# Reshaping a minibinder for a winged helix-turn-helix regulator

The target is a bacterial winged helix-turn-helix transcriptional regulator.

Target sequence: MVENKSPALDSVFHALSDGTRRAILERVLTRPATVGQLAEPFQMSLAAVAKHVVVLESAQLVNRTRQGRHTLVTARPDELKPAVDLLQYYATFWKRNLDSLEEFLLANERAKEQETNHSRAKRKPKKKGEKEDERE

Starting binder: SDAQLVTAIATVLEAPPAIPRVAARRARRARAGASDEAIDRDTRELFRLISRYRSAMRMINYLASQ

Structure prediction before any mutation:
Amino acid sequence: MVENKSPALDSVFHALSDGTRRAILERVLTRPATVGQLAEPFQMSLAAVAKHVVVLESAQLVNRTRQGRHTLVTARPDELKPAVDLLQYYATFWKRNLDSLEEFLLANERAKEQETNHSRAKRKPKKKGEKEDERE
Amino acid sequence: SDAQLVTAIATVLEAPPAIPRVAARRARRARAGASDEAIDRDTRELFRLISRYRSAMRMINYLASQ
């Protein structure tokens, strides 16, 4: 388990856990968009899009700016840097754990193959006796 | 691209909760005498999750080096 001392990274986890929110973020990373402009291609109500945008904003991944009667959503890609740095730092610990787990799983698979091969090698004798008993 | 980075980050973030959860489930099933098929399914899922994590980290490392 990765220990996280920053509540900001928990917010990024939450924000990026939803496929729709990731798609919205990817879209605004291309260029800014109003909530209305996002609602149409995702076939969502304005209220539904606004809820997702609030979650992204809480993680500091986007800004909302009022432009007259519209709300403009702008991505903040530089705010991904701390998340990347933390993931790269924890990856050195995860590598060791994952290597150990993988080695265990592979060893387990090989042991099962060896038992299956021994069991299969001993299967022939049981069918011979049935036919002889019937023909008496 | 920044979009590729978002996708890779999301993939990497799945590993901390998913891999331990499936590994623990596999261990519980093995202790309880579950069928070989149930344990093999968890084993295949663990290999898939590990591979997916490693690929996403390679993408993050590549993009961060740009």
């Amino acid at each position: 388990m990765v220990e996280n001392k920053s509540p900001a990274l928990d917010s990024v986890f939450h924000a990026l856990s939803d496929g729709t929110r990731r798609a919205i973020l990817e879209r605004v990373l291309t260029r800014p968009a109003t909530v209305g402009q996002l609602a149409e291609p995702f076939q969502m109500s304005l209220a539904a899009v606004a809820k997702h945008v609030v979650v992204l904003e809480s993680a500091q991944l986007v800004n909302r700016t009022r432009q007259g009667r519209h709300t403009l959503v702008t991505a903040r890609p530089d705010e991904l840097k701390p998340a990347v740095d933390l993931l790269q730092y924890y990856a050195t610990f995860w590598k060791r754990n994952l290597d150990s787990l993988e080695e265990f799983l592979l060893a387990n698979e090989r042991a099962k193959e060896q038992e299956t091969n021994h069991s299969r090698a001993k299967r022939k004798p049981k069918k011979k006796g049935e036919k002889e008993d019937e023909r008496e | 691209s920044d979009a590729q980075l978002v996708t890779a980050i999301a993939t990497v973030l799945e590993a901390p909760p998913a891999i331990p959860r499936v590994a623990a489930r596999r261990a519980r099933r093995a202790r309880a005498g579950a069928s070989d098929e149930a344990i093999d399914r968890d084993t295949r899922e663990l290999f898939r999750l590990i591979s997916r994590y490693r690929s996403a980290m390679r993408m993050i490392n590549y993009l961060a080096s740009q």

All structures and binding effects described here are computed, not measured.

## Design 1

What does Thr7Arg + Ala34Glu + Ile50Lys do to the starting binder? Thr7 hydrogen-bonds to target Glu26, Ala34 sits in a loop without lasting target contact, and Ile50 rests on target Leu101.

Prediction: The design underperforms the start in silico. Arg7 forms a salt bridge with target Glu26, while Lys50 leaves Leu101 for the target's Leu98 and Glu102, pairing with the latter. The new bridges may not repay the lost hydrophobic packing, though no swap is isolated.

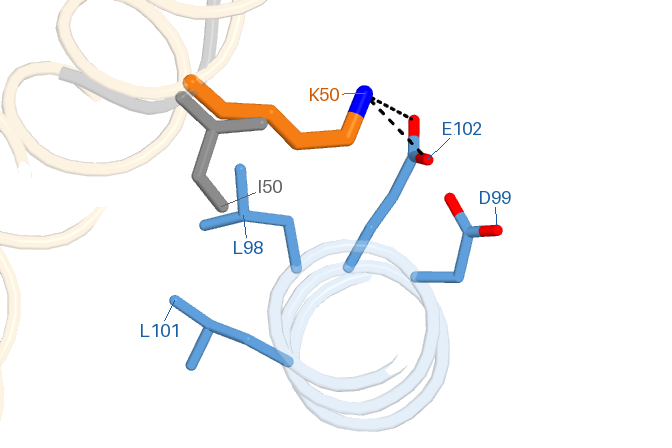
Ile50Lys (old side chain gray, new orange) beside target Leu98, Asp99, Leu101 and Glu102 (blue). Each close-up shows one of several predicted models, with close polar atoms joined by dashes; some don't hold up in repeat predictions, and the text doesn't count them.

## Design 2

How does Asp2Glu + Ile50Trp + Ile60Glu fare? Asp2 lies against target Leu29 and Pro77, Ile50 meets target Leu101, and Ile60 grazes the target's Val84, Leu87 and Gln88.

Prediction: It underperforms the running best in silico by a wide margin, with no reliable placement on the target. Tryptophan may be too bulky at 50, or Glu60 may suit its largely nonpolar surroundings poorly.

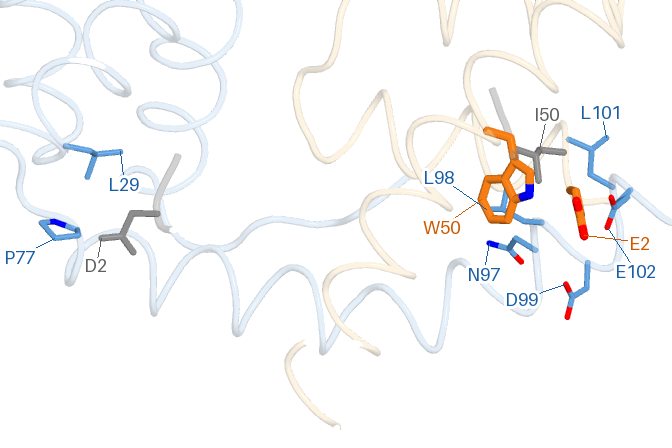
Ile50Trp and Asp2Glu overlaid on the earlier design's pose, with target residues including Leu29, Pro77, Leu101 and Glu102.

## Design 3

What follows from Ala3Val + Leu13Thr + Phe47Leu? Ala3 touches target Glu26, Leu13 meets target Phe13, and Phe47 covers the target's Glu102, Leu105 and Leu106.

Prediction: The design is about level with the running best, which stays. Val3 adds target Leu29, Thr13 adds target Leu87, and Leu47 keeps both leucines. Smaller side chains at 13 and 47 seem sufficient.

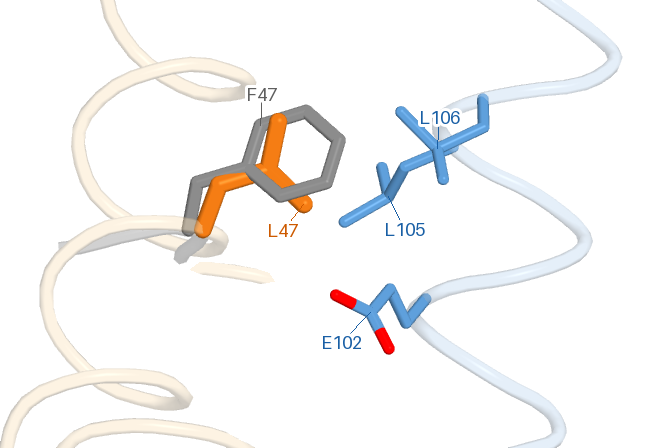
Phe47Leu with target Glu102, Leu105 and Leu106.

## Design 4

Where does Ile19Met + Ile50Phe + Ala64Phe lead? Ile19 sits against target Trp94 and Leu98, Ile50 against target Leu101, and Ala64 brushes target Val84 and Gln88.

Prediction: In silico it underperforms severely, and its binding pose is uncertain. This second aromatic at 50 hints at limited room there, although Met19 or Phe64 could also be responsible.

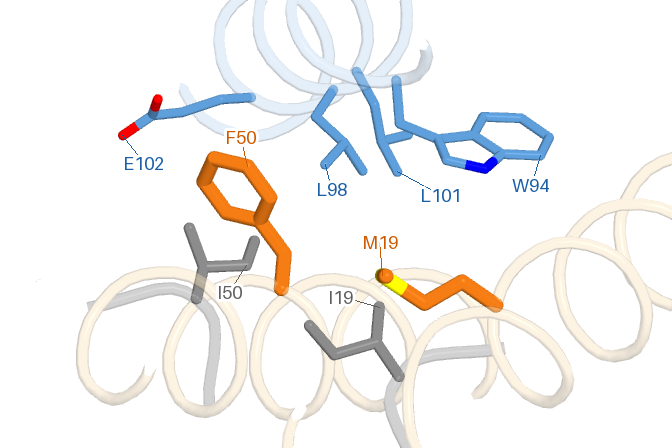
Ile50Phe and Ile19Met with target Trp94, Leu98, Leu101 and Glu102.

## Design 5

What about Leu13Trp + Phe47Val + Ile60Leu? Leu13 contacts target Phe13, Phe47 spans the target's Glu102, Leu105 and Leu106, and Ile60 skims its Val84, Leu87 and Gln88.

Prediction: Little changes overall, so the start remains the running best. Trp13 keeps target Phe13, Val47 only grazes target Leu105, and Leu60 settles onto its three neighbors. The gain at 60 may offset the loss at 47.

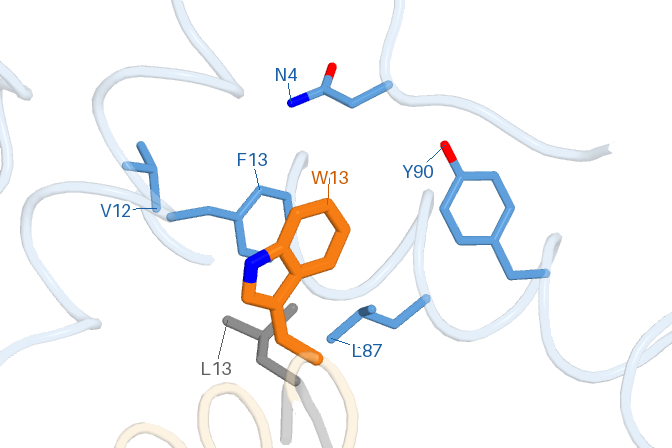
Leu13Trp among target Asn4, Val12, Phe13, Leu87 and Tyr90.

## Design 6

How does the binder respond to Leu5Ala + Pro16Ile + Ile50Glu? Leu5 leans on target Leu80 and Val84, Pro16 on target Trp94, and Ile50 on target Leu101.

Prediction: The result is roughly a tie, and nothing is carried forward. Ala5 and Ile16 retain only faint contact, and Glu50 lies against target Leu98 and the like-charged Glu102. Binder Ala23 picks up target Leu101, perhaps compensating, but the contacts do not fully explain the tie.

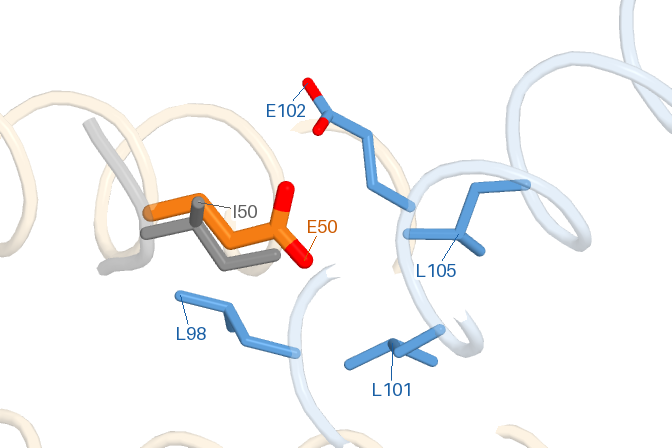
Ile50Glu with target Leu98, Leu101, Glu102 and Leu105.

## Design 7

What comes of Ala10Ile + Leu13Val + Ile50Pro? These positions touch the target's Arg22, Phe13 and Leu101, respectively.

Prediction: The design heavily underperforms in silico and finds no dependable pose. Proline lacks the backbone hydrogen-bond donor a helix needs, so Pro50 plausibly distorts the binder's second helix.

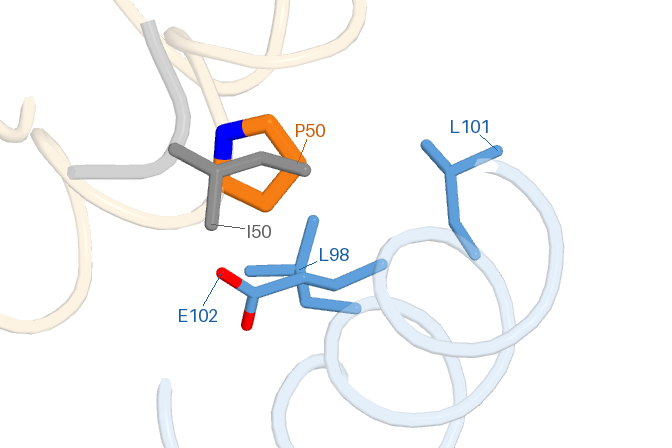
Ile50Pro with target Leu98, Leu101 and Glu102.

## Design 8

How does Leu13Val + Arg26Leu + Met57Ile compare? Leu13 meets target Phe13, binder Arg26 lies along target Leu105, and Met57 reaches target Gln88 and Ala91.

Prediction: It underperforms the running best in silico. Val13 touches target Phe13 and Leu87, as the tolerated threonine does. Leu26 scarcely reaches target Leu105 and Ile57 loses target Gln88, so shorter reach at these two positions is the likelier cost.

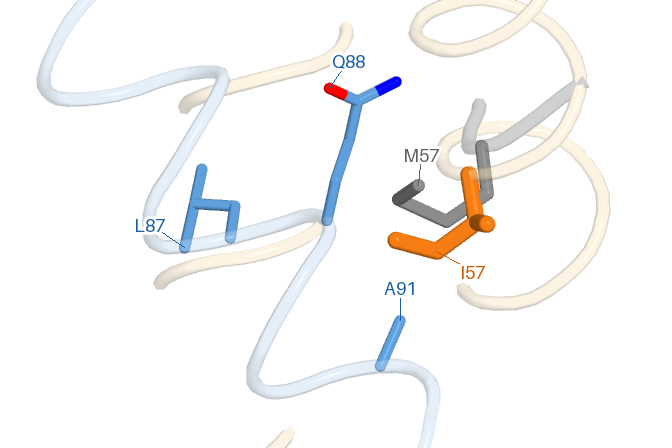
Met57Ile with target Leu87, Gln88 and Ala91.

## Design 9

What happens with Thr7Arg + Arg26Tyr + Ala34Glu? Thr7 hydrogen-bonds to target Glu26, binder Arg26 rests on target Leu105, and Ala34 has no stable partner on the target.

Prediction: This design outperforms the start in silico and becomes the running best, carrying all three swaps forward. Arg7 bridges to target Glu26, and Glu34 stays free. Tyr26 lays its ring against target Phe104 and Leu105 and hydrogen-bonds to target Asn108. Design 1 shares the other two swaps, which points toward the tyrosine, though Lys50 there clouds the comparison.

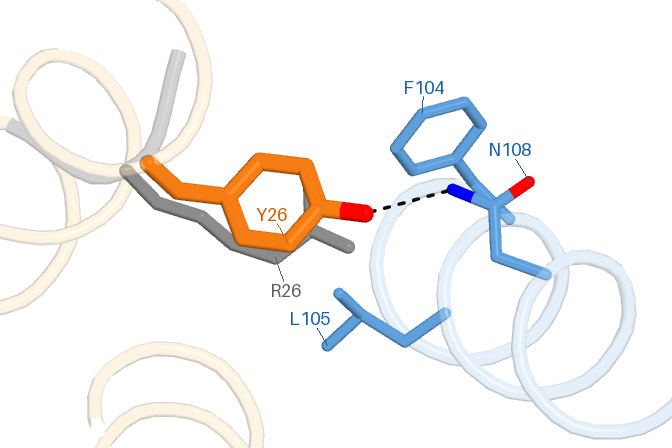
Arg26Tyr with target Phe104, Leu105 and Asn108.

## Design 10

What is the effect of Asp2Trp + Tyr26Met + Leu46Phe? Asp2 now touches target Leu29, Tyr26 engages the target's Phe104, Leu105 and Asn108, and Leu46 sits on its Leu105.

Prediction: It underperforms sharply in silico, without a trustworthy pose. Methionine offers neither ring nor hydroxyl, but earlier designs dock without Tyr26, so added bulk at 2 or 46 may contribute.

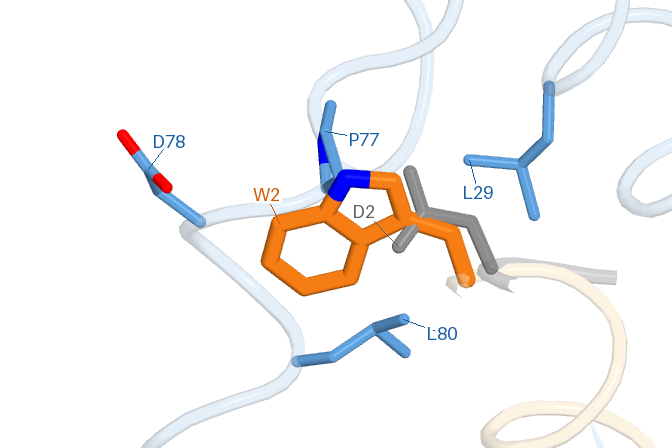
Asp2Trp with target Leu29, Pro77, Asp78 and Leu80.

## Design 11

How does Arg7Thr + Leu13Pro + Tyr26Arg turn out? Arg7 pairs with target Glu26, Leu13 meets target Phe13, and Tyr26 contacts the target's Phe104, Leu105 and Asn108.

Prediction: The design underperforms the running best in silico by a long way. Thr7 trades the salt bridge for a hydrogen bond, and Arg26 keeps only target Leu105. Pro13 touches target Phe13 and Leu87 but may bend the first helix, adding to the cost of the two reversions.

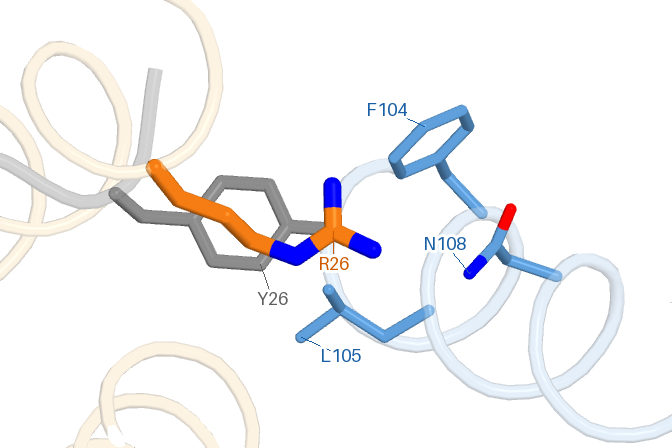
Tyr26Arg with target Phe104, Leu105 and Asn108.

## Design 12

What does Ala3Phe + Pro16Phe + Phe47Leu bring? Ala3 contacts target Glu26, Pro16 target Trp94, and Phe47 the target's Glu102, Leu105 and Leu106.

Prediction: It performs much like the running best, which stays. All three positions keep their partners, so the new rings appear to add size without reaching more of the target.

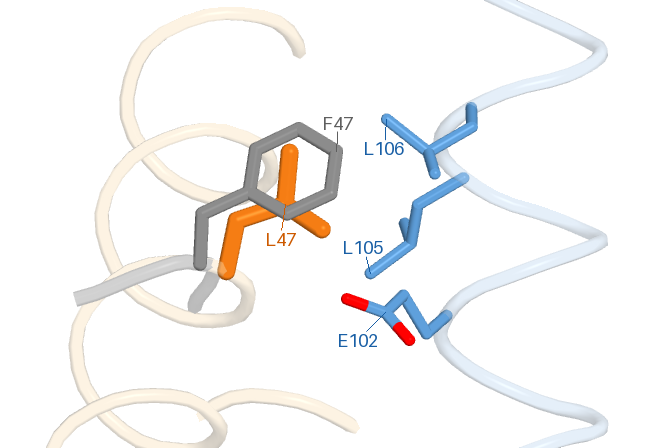
Phe47Leu beside target Glu102, Leu105 and Leu106.

## Design 13

What results from Ala15Ile + Tyr26Val + Thr43Arg? Ala15 grazes target Trp94, Tyr26 meets the target's Phe104, Leu105 and Asn108, and Thr43 now lies against target Glu109.

Prediction: In silico, it underperforms the running best. Neither Ile15 nor Val26 holds a lasting target contact. Arg43 touches target Leu105 but brings positive charge near target Lys112. Both the missing ring and this repulsion could count.

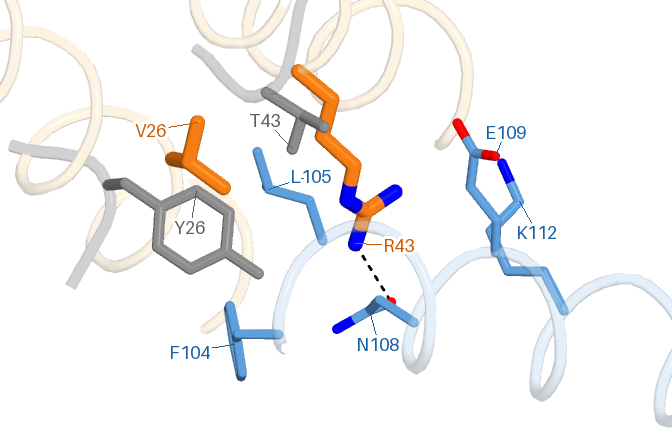
Thr43Arg and Tyr26Val with target Phe104, Leu105, Asn108, Glu109 and Lys112.

## Design 14

How does Ala10Asp + Asp40Gln + Leu46Val perform? Ala10 touches target Arg22, Asp40 pairs with target Lys112 near the like-charged Glu109, and Leu46 meets target Leu105.

Prediction: It underperforms greatly in silico. Asp10 gains a salt bridge with target Arg22, and Val46 touches target Leu101 and Leu105. Gln40 gives up the Lys112 bridge, which binder Asp36 takes over. Binder Leu5 and Ile9 lose target Leu80 and Leu16, respectively, suggesting that the first helix sits less snugly.

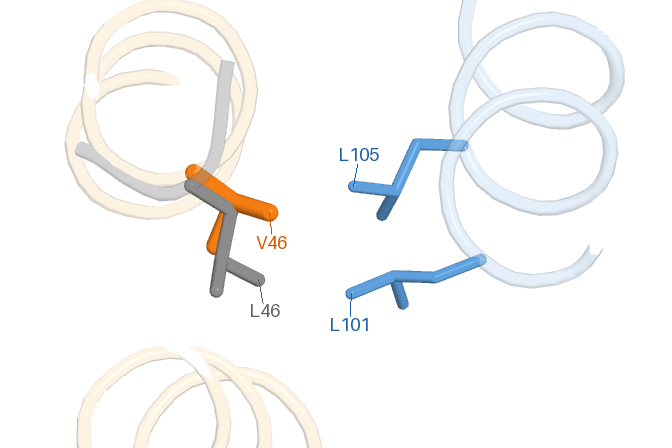
Leu46Val with target Leu101 and Leu105.

## Design 15

What should we expect from Asp2Glu + Ala3Val + Ala38Leu? Asp2 touches target Leu29, Ala3 touches target Glu26, and Ala38 makes no sustained target contact.

Prediction: The design outperforms the running best in silico and replaces it, with all three swaps kept. The longer Glu2 reaches target Pro77 as well as Leu29, Val3 adds Leu29, and Leu38 stays off the interface. Fuller packing at the binder's tip may explain the gain, but Val3 also appears in the level design 3, and no swap can take sole credit.

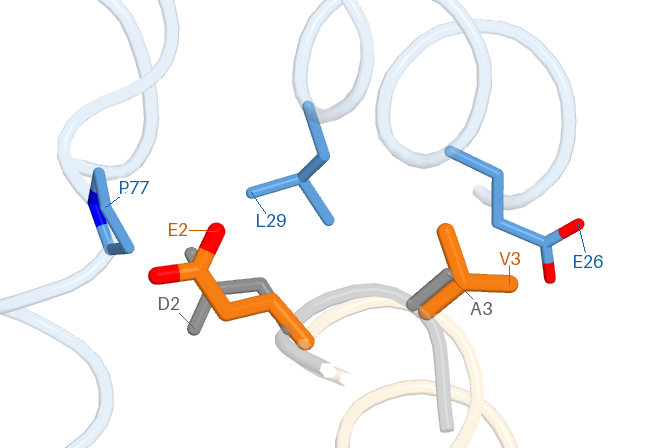
Asp2Glu and Ala3Val with target Glu26, Leu29 and Pro77.

## Design 16

What does Leu5Thr + Ala15Leu + Tyr26Leu change? Leu5 rests on target Leu80 and Val84, Ala15 brushes target Trp94, and Tyr26 engages the target's Phe104, Leu105 and Asn108.

Prediction: It underperforms the running best in silico by a large margin. Thr5 keeps only target Leu80, Leu15 has no steady contact, and Leu26 merely skims target Leu105. Binder Met57 and Asn61 also lose target Gln88. Since design 6 tolerates alanine at 5, losing the tyrosine is the stronger suspect.

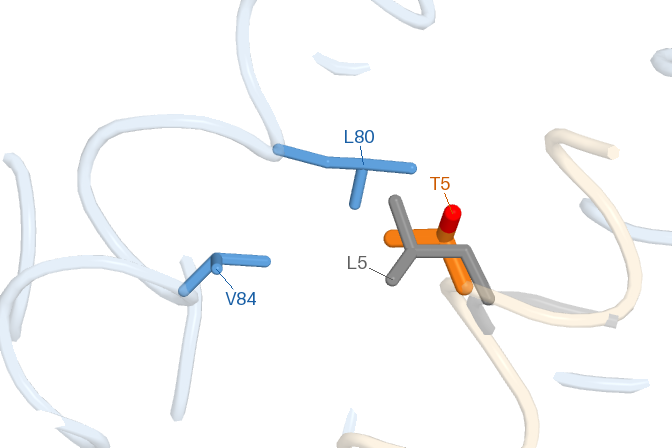
Leu5Thr with target Leu80 and Val84.

## What this target wants

Design 15 is the best overall. It outperforms the start in silico, with a confidently modelled interface, and carries Asp2Glu + Ala3Val + Thr7Arg + Arg26Tyr + Ala34Glu + Ala38Leu.

Final binder: SEVQLVRAIATVLEAPPAIPRVAARYARRARAGESDELIDRDTRELFRLISRYRSAMRMINYLASQ

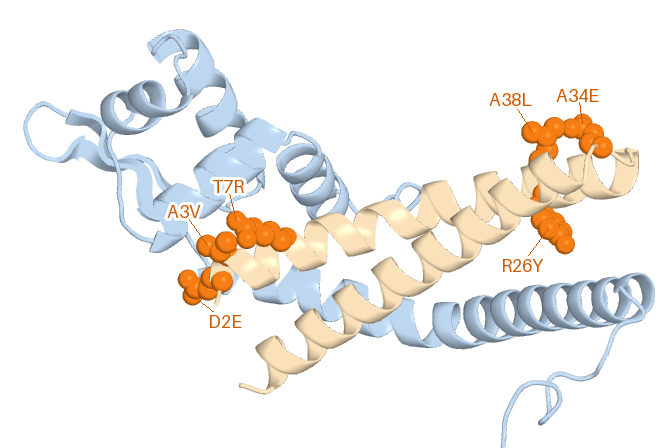
The final complex, with the target pale blue, the binder pale orange and side chains that differ from the start as orange spheres.

The predictions favor two helices covering the target's hydrophobic surface. On the first, binder Leu5, Val6, Ile9, Val12 and Leu13 meet the target's Phe13, Leu16, Leu25, Leu80, Val84 and Leu87, while binder Pro16, Ile19 and Pro20 gather around target Trp94. On the second, binder Leu46, Phe47, Ile50 and Tyr53 cover the target's Leu98, Leu101, Leu105 and Leu106.

The clearest preference is for tyrosine at binder position 26, with a ring for target Phe104 and Leu105 and a hydroxyl for target Asn108. Every design that removes it underperforms in silico, though always alongside other swaps. The favored design also has Glu2 and Val3 against target Leu29 and a long methionine at 57. Its polar links join binder Arg7, Asp40 and Asn61 to target Glu26, Lys112 and Gln88, respectively, and binder Arg54 to target Asp99 and Glu102.

Binder positions 13, 16 and 47 appear to accept several sizes. The predictions discourage proline at 13 or 50, aromatic bulk at 50, and adding salt bridges at the expense of hydrophobic packing.